Fitting a nanobody to a greasy, charged patch on a DUF3783 domain protein

Problem: What does this site ask of a binder? The target is a DUF3783 domain-containing protein from Robinsoniella, and the patch in question mixes two chemistries. Exposed aromatic and aliphatic side chains want greasy partners, while the acidic and basic residues among them want polar or oppositely charged ones. A nanobody must satisfy both within a few loops.

Target sequence: MKSSTCVLLYGLKDTPKGEKVKAVLKKMGIEAKDIPLEEYYQPIGLLAGIPGFQKEERKYTGGGFPDEMMVMHLNSSQVDALLARFRQEGVERIDLKAIITEFNRSWNSLQLYLELHKEHETMTRRNP
Starting nanobody sequence: QVQLQESGGGLVQAGGSLRLSCAVSGSVSSIRGMGWYRQAPGKQREFVASITRGGSIYYRDSVKGRFTISRDNAKNTVYLQMNSLKPEDTAVYYCNAIENLFRLSEGNNDYWGQGTQVTVSS

Modelled complex:
């Protein structure tokens, strides 16, 4: 049975940490995609290969995010396995992590980053 | 547990307006986002609009400019104001609440109402 799995990576291209992340994903048979800046306006569902999205014709021309981000098109058992494997192999923490859900799959990378960053700031500020 | 109760559906002529309400009860403080979805007979459920706890709002392209999602925190109620209704908007509208916008939850993390019928006649 072919698994529809994919992980979108932001801010990790050409870094030692990004290479560790991609090595783990490769061992697990999960496709890794470093998302180029010009694609940040695309729905994240489109970037992950989920059918039913129209391509956005606009190209993003701004800067990248100041944070690393990892966006997972995986089911819950696959996410659990991936995060456990990161711990076993000493992959440094990536603070901004999200799964693709029915709620967020139509968002672009900019919208996703904004909401995920807000949530992360709220959680870390509440009780360190 | 969170419970959702939709209201405000009905029959309306094309060009008319309806306001849907979704009252939220139970563990309300755990909710990070709320949205409206719709499903027409024989079609898949589709996203309509959402609002995050932080106030960010998103719409399906086909409803932008016609529908407005809003929230009344004092009443724990989310609204969908639907203007300039078209026959294509005919569907059962579902309220949805989620506890996590981005992370897997170890437990119940999606709540759905029973739905309210919206029928737009020509």
């Amino acid at each position: 049975m072919k698994s529809s799995t994919c992980v979108l990576l932001y801010g990790l291209k050409d870094t030692p940490k990004g290479e560790k992340v991609k090595a783990v994903l490769k061992k697990m048979g999960i496709e890794a995609k470093d998302i180029p800046l010009e694609e940040y306006y695309q729905p994240i569902g489109l970037l992950a290969g989920i059918p039913g999205f129209q391509k956005e014709e606009r190209k993003y021309t701004g800067g990248g995010f100041p944070d690393e981000m990892m966006v997972m098109h995986l089911n819950s058992s696959q996410v659990d396995a991936l995060l456990a494997r990161f711990r076993q192999e000493g992959v440094e923490r990536i603070d901004l992590k999200a799964i693709i859900t029915e709620f967020n799959r139509s968002w672009n990378s900019l919208q996703l980053y904004l909401e995920l960053h807000k949530e992360h700031e709220t959680m870390t500020r509440r009780n360190p | 547990q969170v419970q959702l109760q939709e209201s405000g559906g009905g029959l309306v002529q094309a060009g008319g307006s309806l306001r849907l309400s979704c009252a939220v009860s139970g563990s309300v403080s755990s909710i990070r986002g709320m949205g409206w979805y719709r499903q027409a007979p024989g079609k898949q459920r589709e996203f309509v609009a959402s609002i995050t706890r932080g106030g960010s709002i998103y719409y399906r392209d086909s409803v932008k400019g016609r529908f407005t999602i809003s929230r009344d925190n004092a009443k724990n109620t989310v609204y969908l104001q639907m203007n300039s209704l078209k026959p294509e908007d005919t569907a059962v509208y579902y309220c949805n609440a989620i506890e996590n916008l981005f992370r897997l939850s170890e437990g119940n993390n999606d709540y759905w109402g029973q739905g309210t019928q919206v029928t737009v006649s020509s």

Solution: Numbering simply counts along each chain, so it is not a standard antibody scheme. On the target, Phe103 and Trp107 supply the aromatic surface, Ala98, Ile99 and Leu112 add greasy ground, and Glu102, Glu115, Glu119, Lys118 and Arg126 bring charge. In the starting model, the nanobody's third loop sets Phe102 among Ala98, Trp107 and Leu112, while its second loop works around Glu115. No laboratory measurement stands behind any of this: the structures are modelled, and each effect is called from a structure prediction model's own confidence in the interface. Each round below tests a change against the parent sequence, meaning the best design so far.

1. Problem: Is the Thr52→Asn variant a weaker or stronger partner for the target?
Solution: Weaker, it is predicted, so the parent sequence stays. Thr52, in the second loop, rests against the target's Trp107 and Glu115. With Asn52 the model settles on no trustworthy pose, so the new contacts are unknown. A likely reason is that Asn lacks threonine's methyl group, which suits a spot beside Trp107.

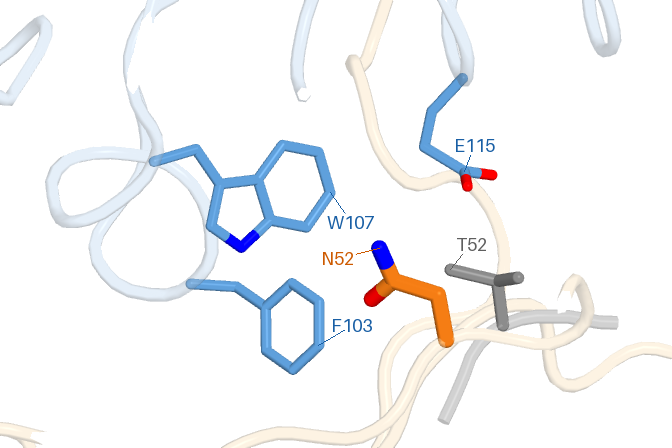
Thr52→Asn in close-up, old side chain gray, new one orange, and target residues Phe103, Trp107 and Glu115 blue. Dashes in these pictures mark polar contacts in a single prediction; the text follows the consensus of the predictions, so the two can differ.

2. Problem: Before Tyr58→Asp/Leu101→Tyr goes on the order sheet, does it hurt binding to the target?
Solution: Yes, predicted binding suffers, and the parent sequence is kept. Tyr58, in the second loop, lies against the target's Trp107 and Gln111 and hydrogen-bonds to Glu115. Leu101, in the third loop, covers Phe103, and its backbone hydrogen-bonds to Asn104. The variant has no reliable pose. Asp58 would probably bring a negative charge towards Glu115, but the round cannot separate the two changes.

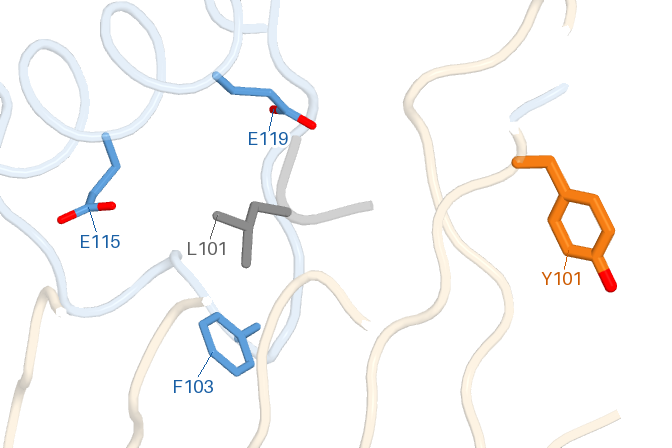
Leu101→Tyr, with the variant laid onto the parent's pose, near target residues Phe103, Glu115 and Glu119.

3. Problem: Does Tyr58→Leu cost anything in binding to the target?
Solution: Yes, a loss is predicted, and the parent sequence carries on. This is a single change at the second-loop position that touches the target's Trp107 and Gln111 and hydrogen-bonds to Glu115. Leu58 is greasy but cannot hydrogen-bond through its side chain, which may leave Glu115 unsatisfied. The variant's pose is too uncertain to show what replaces the old contacts.

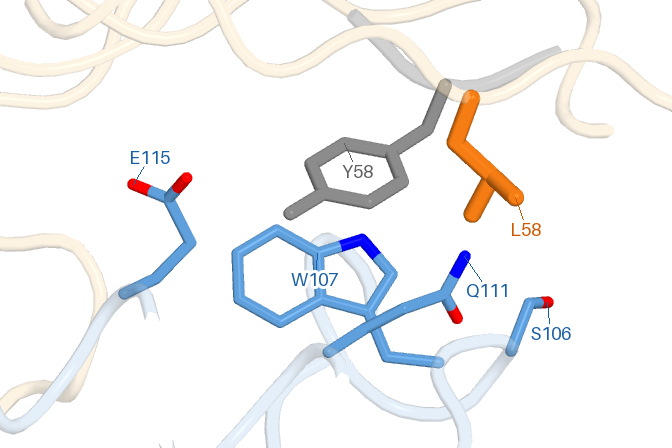
Tyr58→Leu beside target residues Ser106, Trp107, Gln111 and Glu115.

4. Problem: How would Arg32→Lys/Gly33→Thr change the interaction with the target?
Solution: It would weaken it, the model predicts, so neither change is adopted. Both residues sit in the first loop. Arg32 lies near the target's Arg126, an unfavourable pairing of positive charges, and Gly33 only grazes Phe103. Lys32 is still positive, so the swap offers no obvious relief from Arg126. What Thr33 does is unclear, because the variant yields no dependable pose.

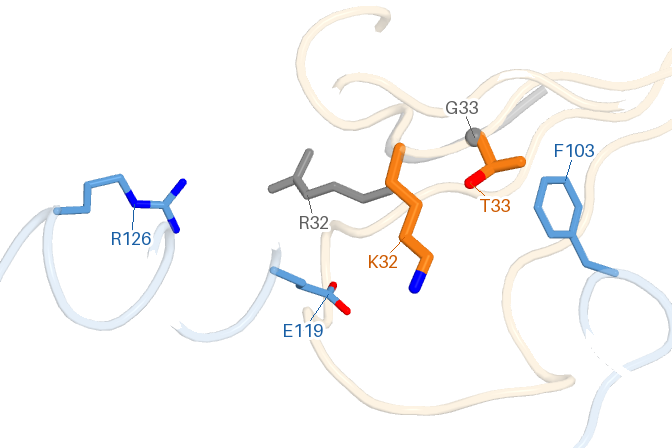
Arg32→Lys/Gly33→Thr, with the variant laid onto the parent's pose, near target residues Phe103, Glu119 and Arg126.

5. Problem: Comment on whether Ile98→Leu/Leu104→Val favours or disfavours binding to the target.
Solution: It is predicted to disfavour binding, and the parent sequence remains. In the third loop, Ile98 covers the target's Phe103, while Leu104 touches Val79 and Ile99. Both replacements are greasy too, so the old contacts give no clear reason for the loss. The model reaches no firm pose for the variant, and the two changes cannot be told apart.

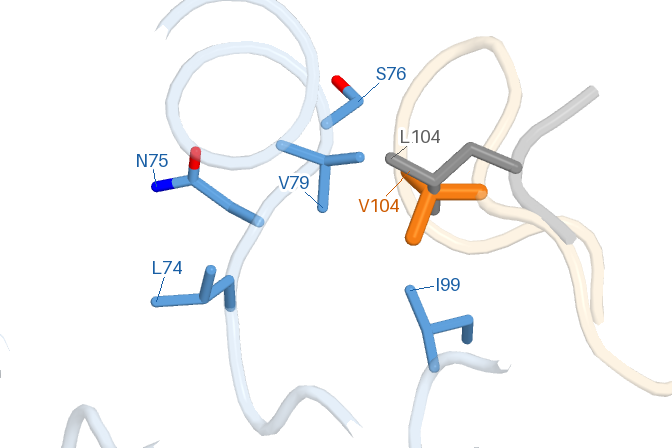
Leu104→Val near target residues Leu74, Asn75, Ser76, Val79 and Ile99.

6. Problem: Assume Gly35→Val were introduced. Is binding to the target predicted to drop?
Solution: Yes, it is predicted to drop, and the change is set aside. Gly35, at the end of the first loop, makes only slight contact with the target's Phe103. Valine adds a branched side chain where there was none, so crowding near that ring is a plausible cause. With no credible pose for the variant, that remains a guess.

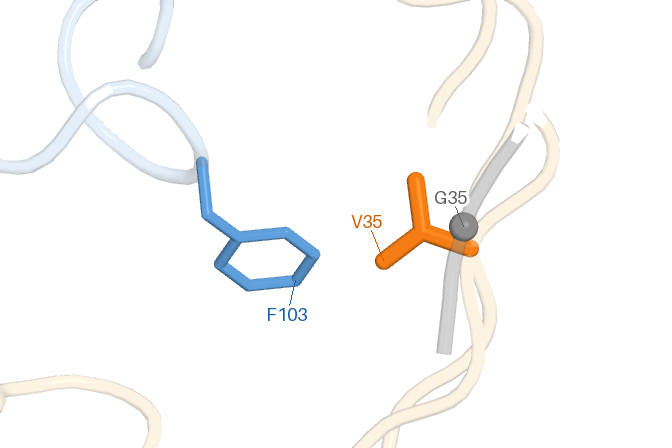
Gly35→Val beside target residue Phe103.

7. Problem: Is the Tyr58→Asn/Asn100→Ser variant a weaker or stronger partner for the target?
Solution: Weaker, by prediction, and the parent sequence holds its place. Tyr58 again stands to lose its contacts with the target's Trp107 and Gln111 and its hydrogen bond to Glu115. Asn100, in the third loop, merely brushes Glu119. Asn58 is polar but has no aromatic ring to set against Trp107, which may matter. The variant's pose is unreliable, and the blame cannot be divided between the two changes.

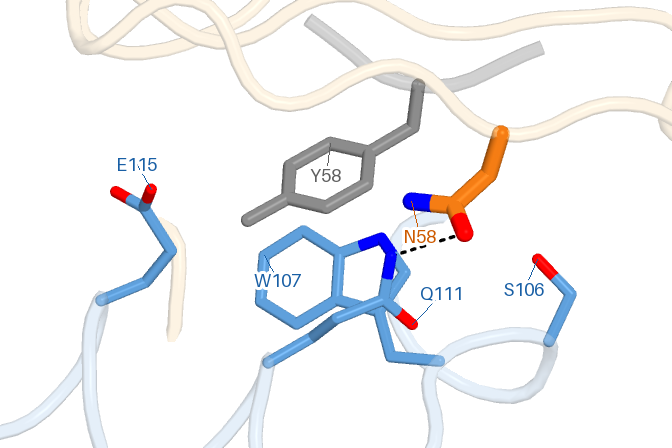
Tyr58→Asn near target residues Ser106, Trp107, Gln111 and Glu115.

8. Problem: Before Ser50→Tyr/Tyr58→Ile goes on the order sheet, does it hurt binding to the target?
Solution: Yes, the prediction is poorer binding, so the parent sequence is unchanged. Both positions are in the second loop: Ser50 sits against the target's Phe103, and Tyr58 serves Trp107, Gln111 and Glu115. Tyr50 is far larger than serine and may not fit the space beside Phe103. Ile58 also gives up the side chain's hydrogen-bonding ability. No pose is secure enough to weigh one against the other.

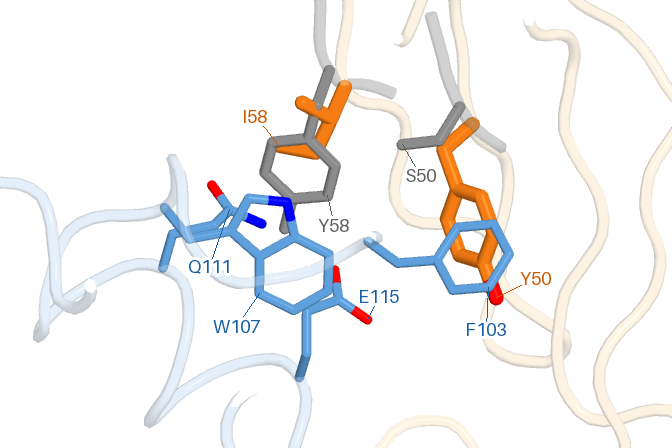
Ser50→Tyr/Tyr58→Ile near target residues Phe103, Trp107, Gln111 and Glu115.

9. Problem: Does Gly33→Pro/Met34→Leu cost anything in binding to the target?
Solution: Yes, a loss is predicted, and the parent sequence continues. These first-loop neighbours each touch the target's Phe103 only lightly, so little direct contact is at stake. Proline is bulkier and stiffer than glycine, and may disturb the loop. The model offers no convincing pose, and Leu34's share is unknown.

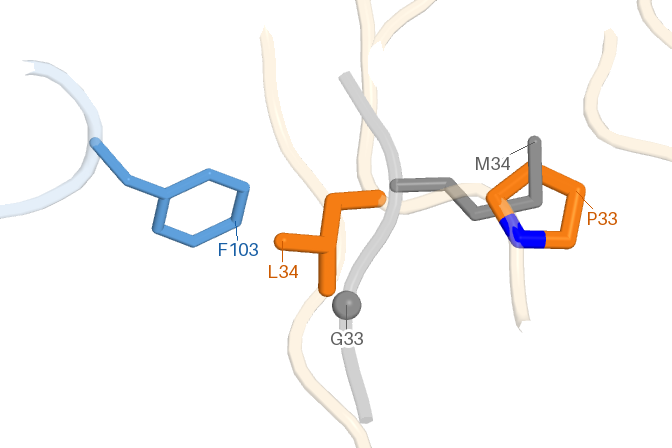
Gly33→Pro/Met34→Leu, with the variant laid onto the parent's pose, near target residue Phe103.

10. Problem: How would Leu104→Glu change the interaction with the target?
Solution: It would strengthen it, according to the prediction, and the variant becomes the new parent sequence. Leu104, in the third loop, gives up its greasy contacts with the target's Val79 and Ile99. Glu104 only lightly touches Ser76 and Thr101, and the nanobody's Asp61 now lies near Glu56, a pairing of like charges. These contacts do not account for the gain. Perhaps a charged side chain simply suits the polar surroundings of Ser76 and Thr101 better.

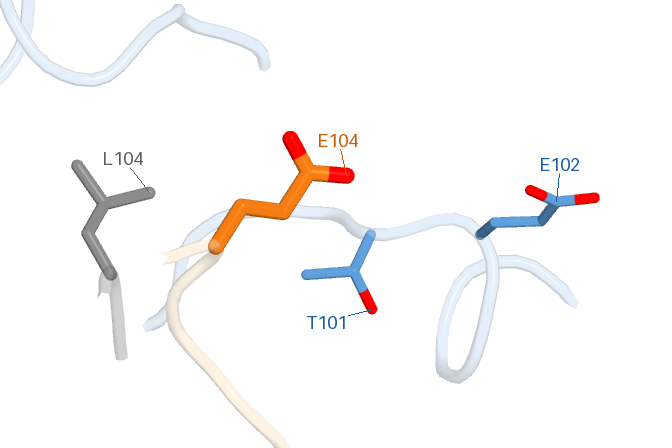
Leu104→Glu, with the old binder laid onto the new pose, near target residues Thr101 and Glu102.

11. Problem: Comment on whether Ser56→Leu/Asn100→Ser favours or disfavours binding to the target.
Solution: It is predicted to disfavour binding strongly, and the parent sequence stands. Ser56, in the second loop, hydrogen-bonds to the target's Glu115 and Lys118, whereas third-loop Asn100 now has no lasting contact. Leu56 cannot hydrogen-bond through its side chain, a likely handicap between two charged residues. Still, the changes came together, and the variant's pose cannot be trusted.

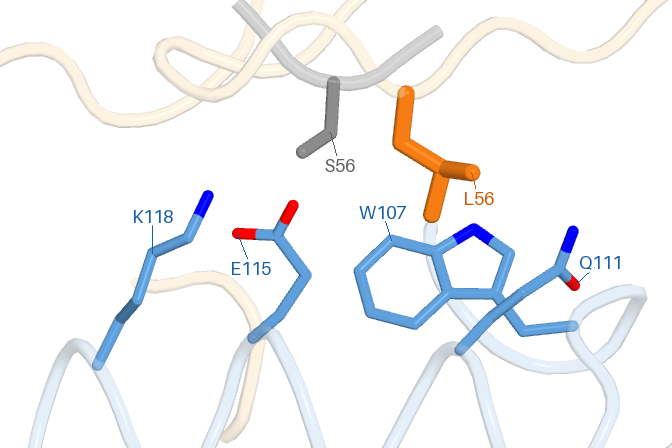
Ser56→Leu near target residues Trp107, Gln111, Glu115 and Lys118.

12. Problem: Assume Asn100→Ser were introduced alone. Is binding to the target predicted to drop?
Solution: Yes, predicted to drop, so asparagine stays in the parent sequence. This third-loop residue has no steady contact with the target either before or after the change, and no other contact shifts. The contacts therefore leave the loss unexplained. The result does mean that Asn100→Ser may have contributed to the losses in rounds 7 and 11.

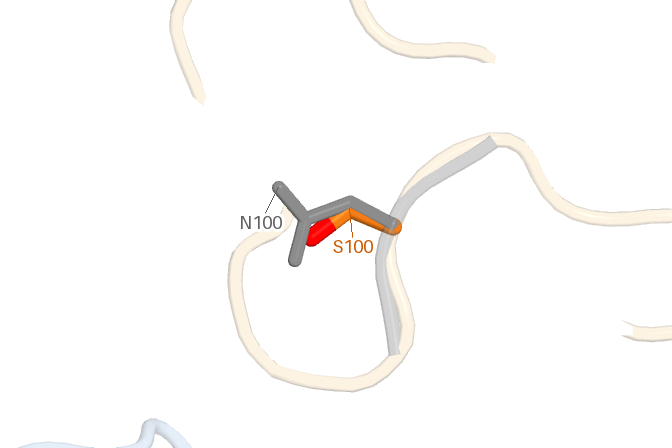
Asn100→Ser, with no target residue close enough to be drawn.

13. Problem: Is the Tyr58→Ser/Ile98→Val variant a weaker or stronger partner for the target?
Solution: Stronger, it is predicted, and both changes enter the parent sequence. Tyr58 had touched the target's Trp107, Gln111 and Glu115 and hydrogen-bonded to Glu115; Ser58 only skims Ser106, Trp107 and Gln111. Val98 still covers Phe103. Elsewhere, Thr52 gains a hydrogen bond to Glu115, while Ser56 loses its bond to Lys118 and Phe102 loses touch with Trp107. Possibly the smaller Ser58 leaves Thr52 freer to serve Glu115, but the two changes are not separated.

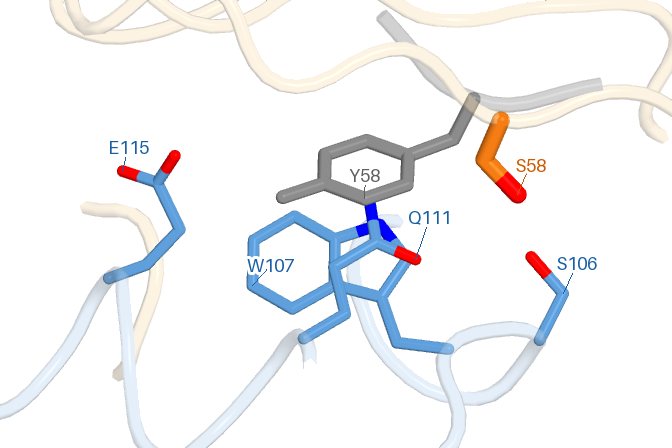
Tyr58→Ser near target residues Ser106, Trp107, Gln111 and Glu115.

14. Problem: Before Met34→Thr/Gly54→Ser goes on the order sheet, does it hurt binding to the target?
Solution: No, it is predicted to help, and the pair joins the parent sequence. First-loop residue 34 grazes the target's Phe103 before and after. Second-loop residue 54 changes more: Gly54 scarcely met Lys118, while Ser54 lies against it and hydrogen-bonds to Glu115. That new polar contact is a reasonable explanation, although Thr34's part is untested.

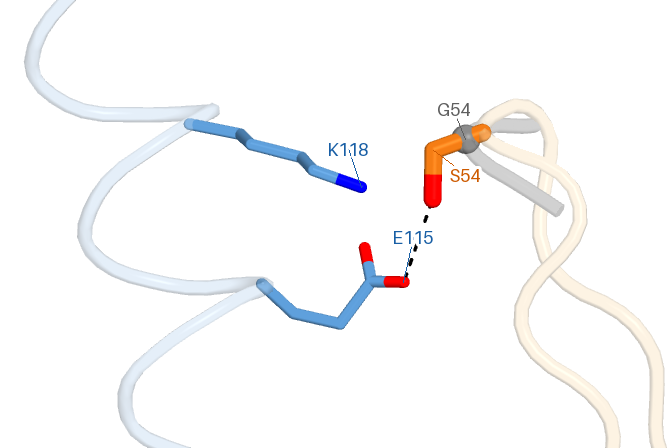
Gly54→Ser near target residues Glu115 and Lys118.

15. Problem: Does Asn96→Ser/Arg103→Val cost anything in binding to the target?
Solution: Yes, a loss is predicted, and the parent sequence stays put. Here the nanobody shifts on the target. Ser96 now meets Phe103, and Val103 leaves Ile99 for Met72 and Lys97, with a backbone hydrogen bond to Lys97. Arg32 gains a salt bridge with Glu115, and Tyr37 a hydrogen bond to the backbone of Phe103. Against that, Ser50 loses Phe103 and Ser56 loses its hydrogen bond to Glu115. Those second-loop losses may outweigh the gains, but neither change can be singled out.

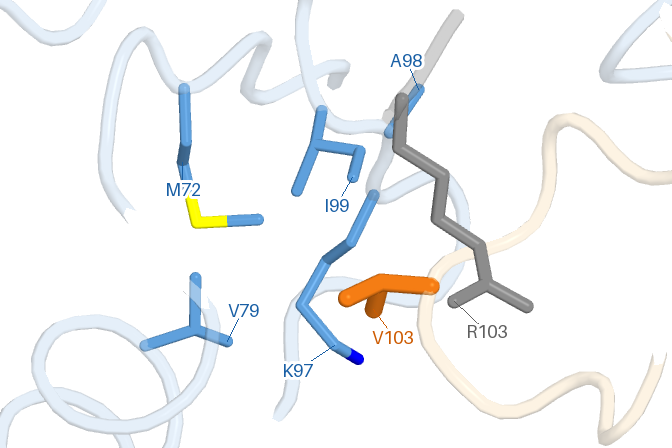
Arg103→Val, with the old binder laid onto the new pose, near target residues Met72, Val79, Lys97, Ala98 and Ile99.

16. Problem: How would Ser50→Gly/Phe102→Ile change the interaction with the target?
Solution: It would weaken it greatly, the model predicts, and the parent sequence is retained. Ser50 touches the target's Phe103. Phe102, in the third loop, reaches Ala98, Leu112, Glu115, Leu116 and Glu119, and pairs backbone to backbone with Ile99. Ile102 is greasy but smaller and not aromatic, so it probably fills this broad contact less well. Gly50 may also contribute, and no sound pose emerges to settle it.

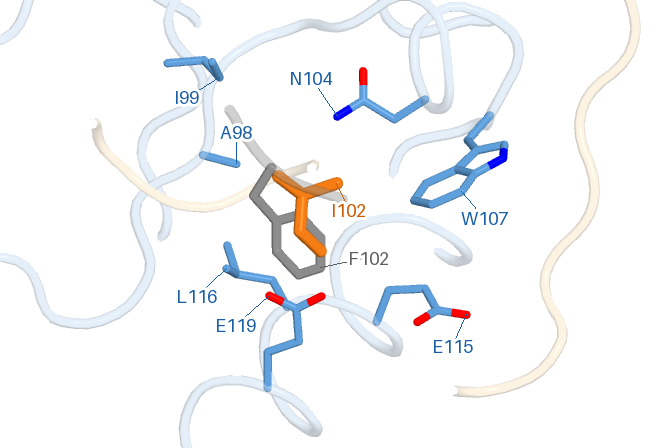
Phe102→Ile near target residues Ala98, Ile99, Asn104, Trp107, Glu115, Leu116 and Glu119.

17. Problem: Comment on whether Ser54→Ala/Phe102→Ile favours or disfavours binding to the target.
Solution: It is predicted to disfavour binding by a wide margin, and the parent sequence survives. Ala54 cannot make the side-chain hydrogen bond that Ser54 offers the target's Glu115, and Ile102 again replaces the ring set among Ala98, Leu112 and Leu116. Phe102→Ile is common to this round and the last, which casts suspicion on it without proving its share. The model again lacks a pose worth reading.

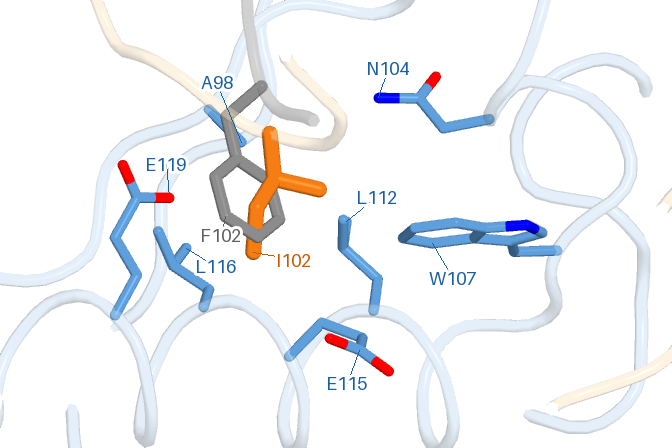
Phe102→Ile near target residues Ala98, Asn104, Trp107, Leu112, Glu115, Leu116 and Glu119.

18. Problem: Assume Asn100→Ser were introduced into the present parent sequence. Is binding to the target predicted to drop?
Solution: Yes, a drop is predicted, and asparagine is kept. As in round 12, residue 100 has no steady contact with the target in either version. Phe102 even gains contact with Trp107, so the visible contacts do not explain the loss. Asn100 may matter within the nanobody's own loop, but that is only a conjecture.

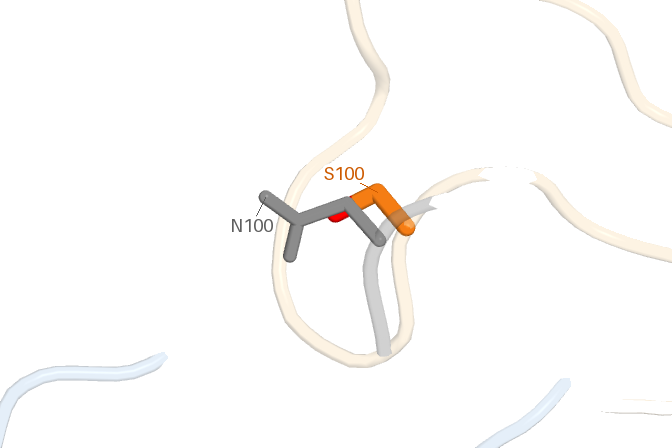
Asn100→Ser, with no target residue close enough to be drawn.

The best design overall is the one from round 14. It carries Leu104→Glu, Tyr58→Ser, Ile98→Val, Met34→Thr and Gly54→Ser, and is predicted to be a far stronger partner than the starting nanobody.

Final nanobody sequence: QVQLQESGGGLVQAGGSLRLSCAVSGSVSSIRGTGWYRQAPGKQREFVASITRSGSISYRDSVKGRFTISRDNAKNTVYLQMNSLKPEDTAVYYCNAVENLFRESEGNNDYWGQGTQVTVSS

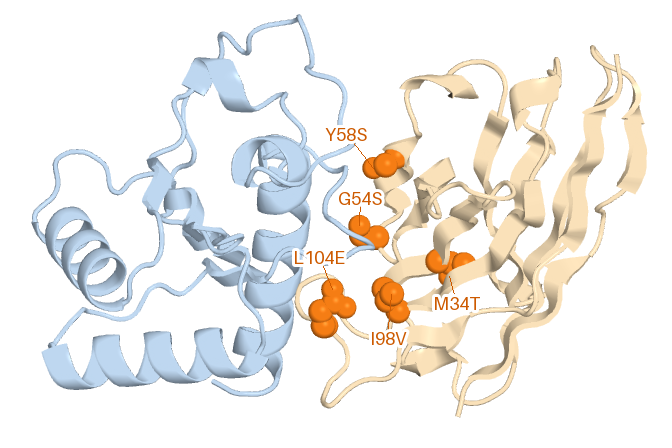
The whole final complex, with the target pale blue, the binder pale orange, and the side chains that differ from the start shown as orange spheres.

Problem: What does this target want from a binder?
Solution: The predictions favour a large aromatic side chain at 102, set among the target's Ala98, Leu112 and Leu116; both rounds with isoleucine there fared far worse, though each included a second change. Around Phe103 they favour greasy residues at 98 and 101 and a small one at 50. Around Glu115 they favour small hydroxyl side chains at 52, 54, 56 and 58. Tyrosine at 58 was workable, and serine came out ahead only alongside Ile98→Val. At 104, glutamate is favoured on its own evidence, and in the final model it hydrogen-bonds to the backbone of Glu102. Arg45 also forms a salt bridge with Glu102, though no round tests it.

What to avoid follows, with varying certainty. Leucine at 58 and valine at 35 are each predicted to hurt alone, as is serine at 100, for reasons the contacts do not show. Replacing Gly33, placing leucine at 56 or enlarging residue 50 looks unwise, but those changes were only tried in company. The closeness of Arg32 to the target's Arg126 remains an unsolved flaw.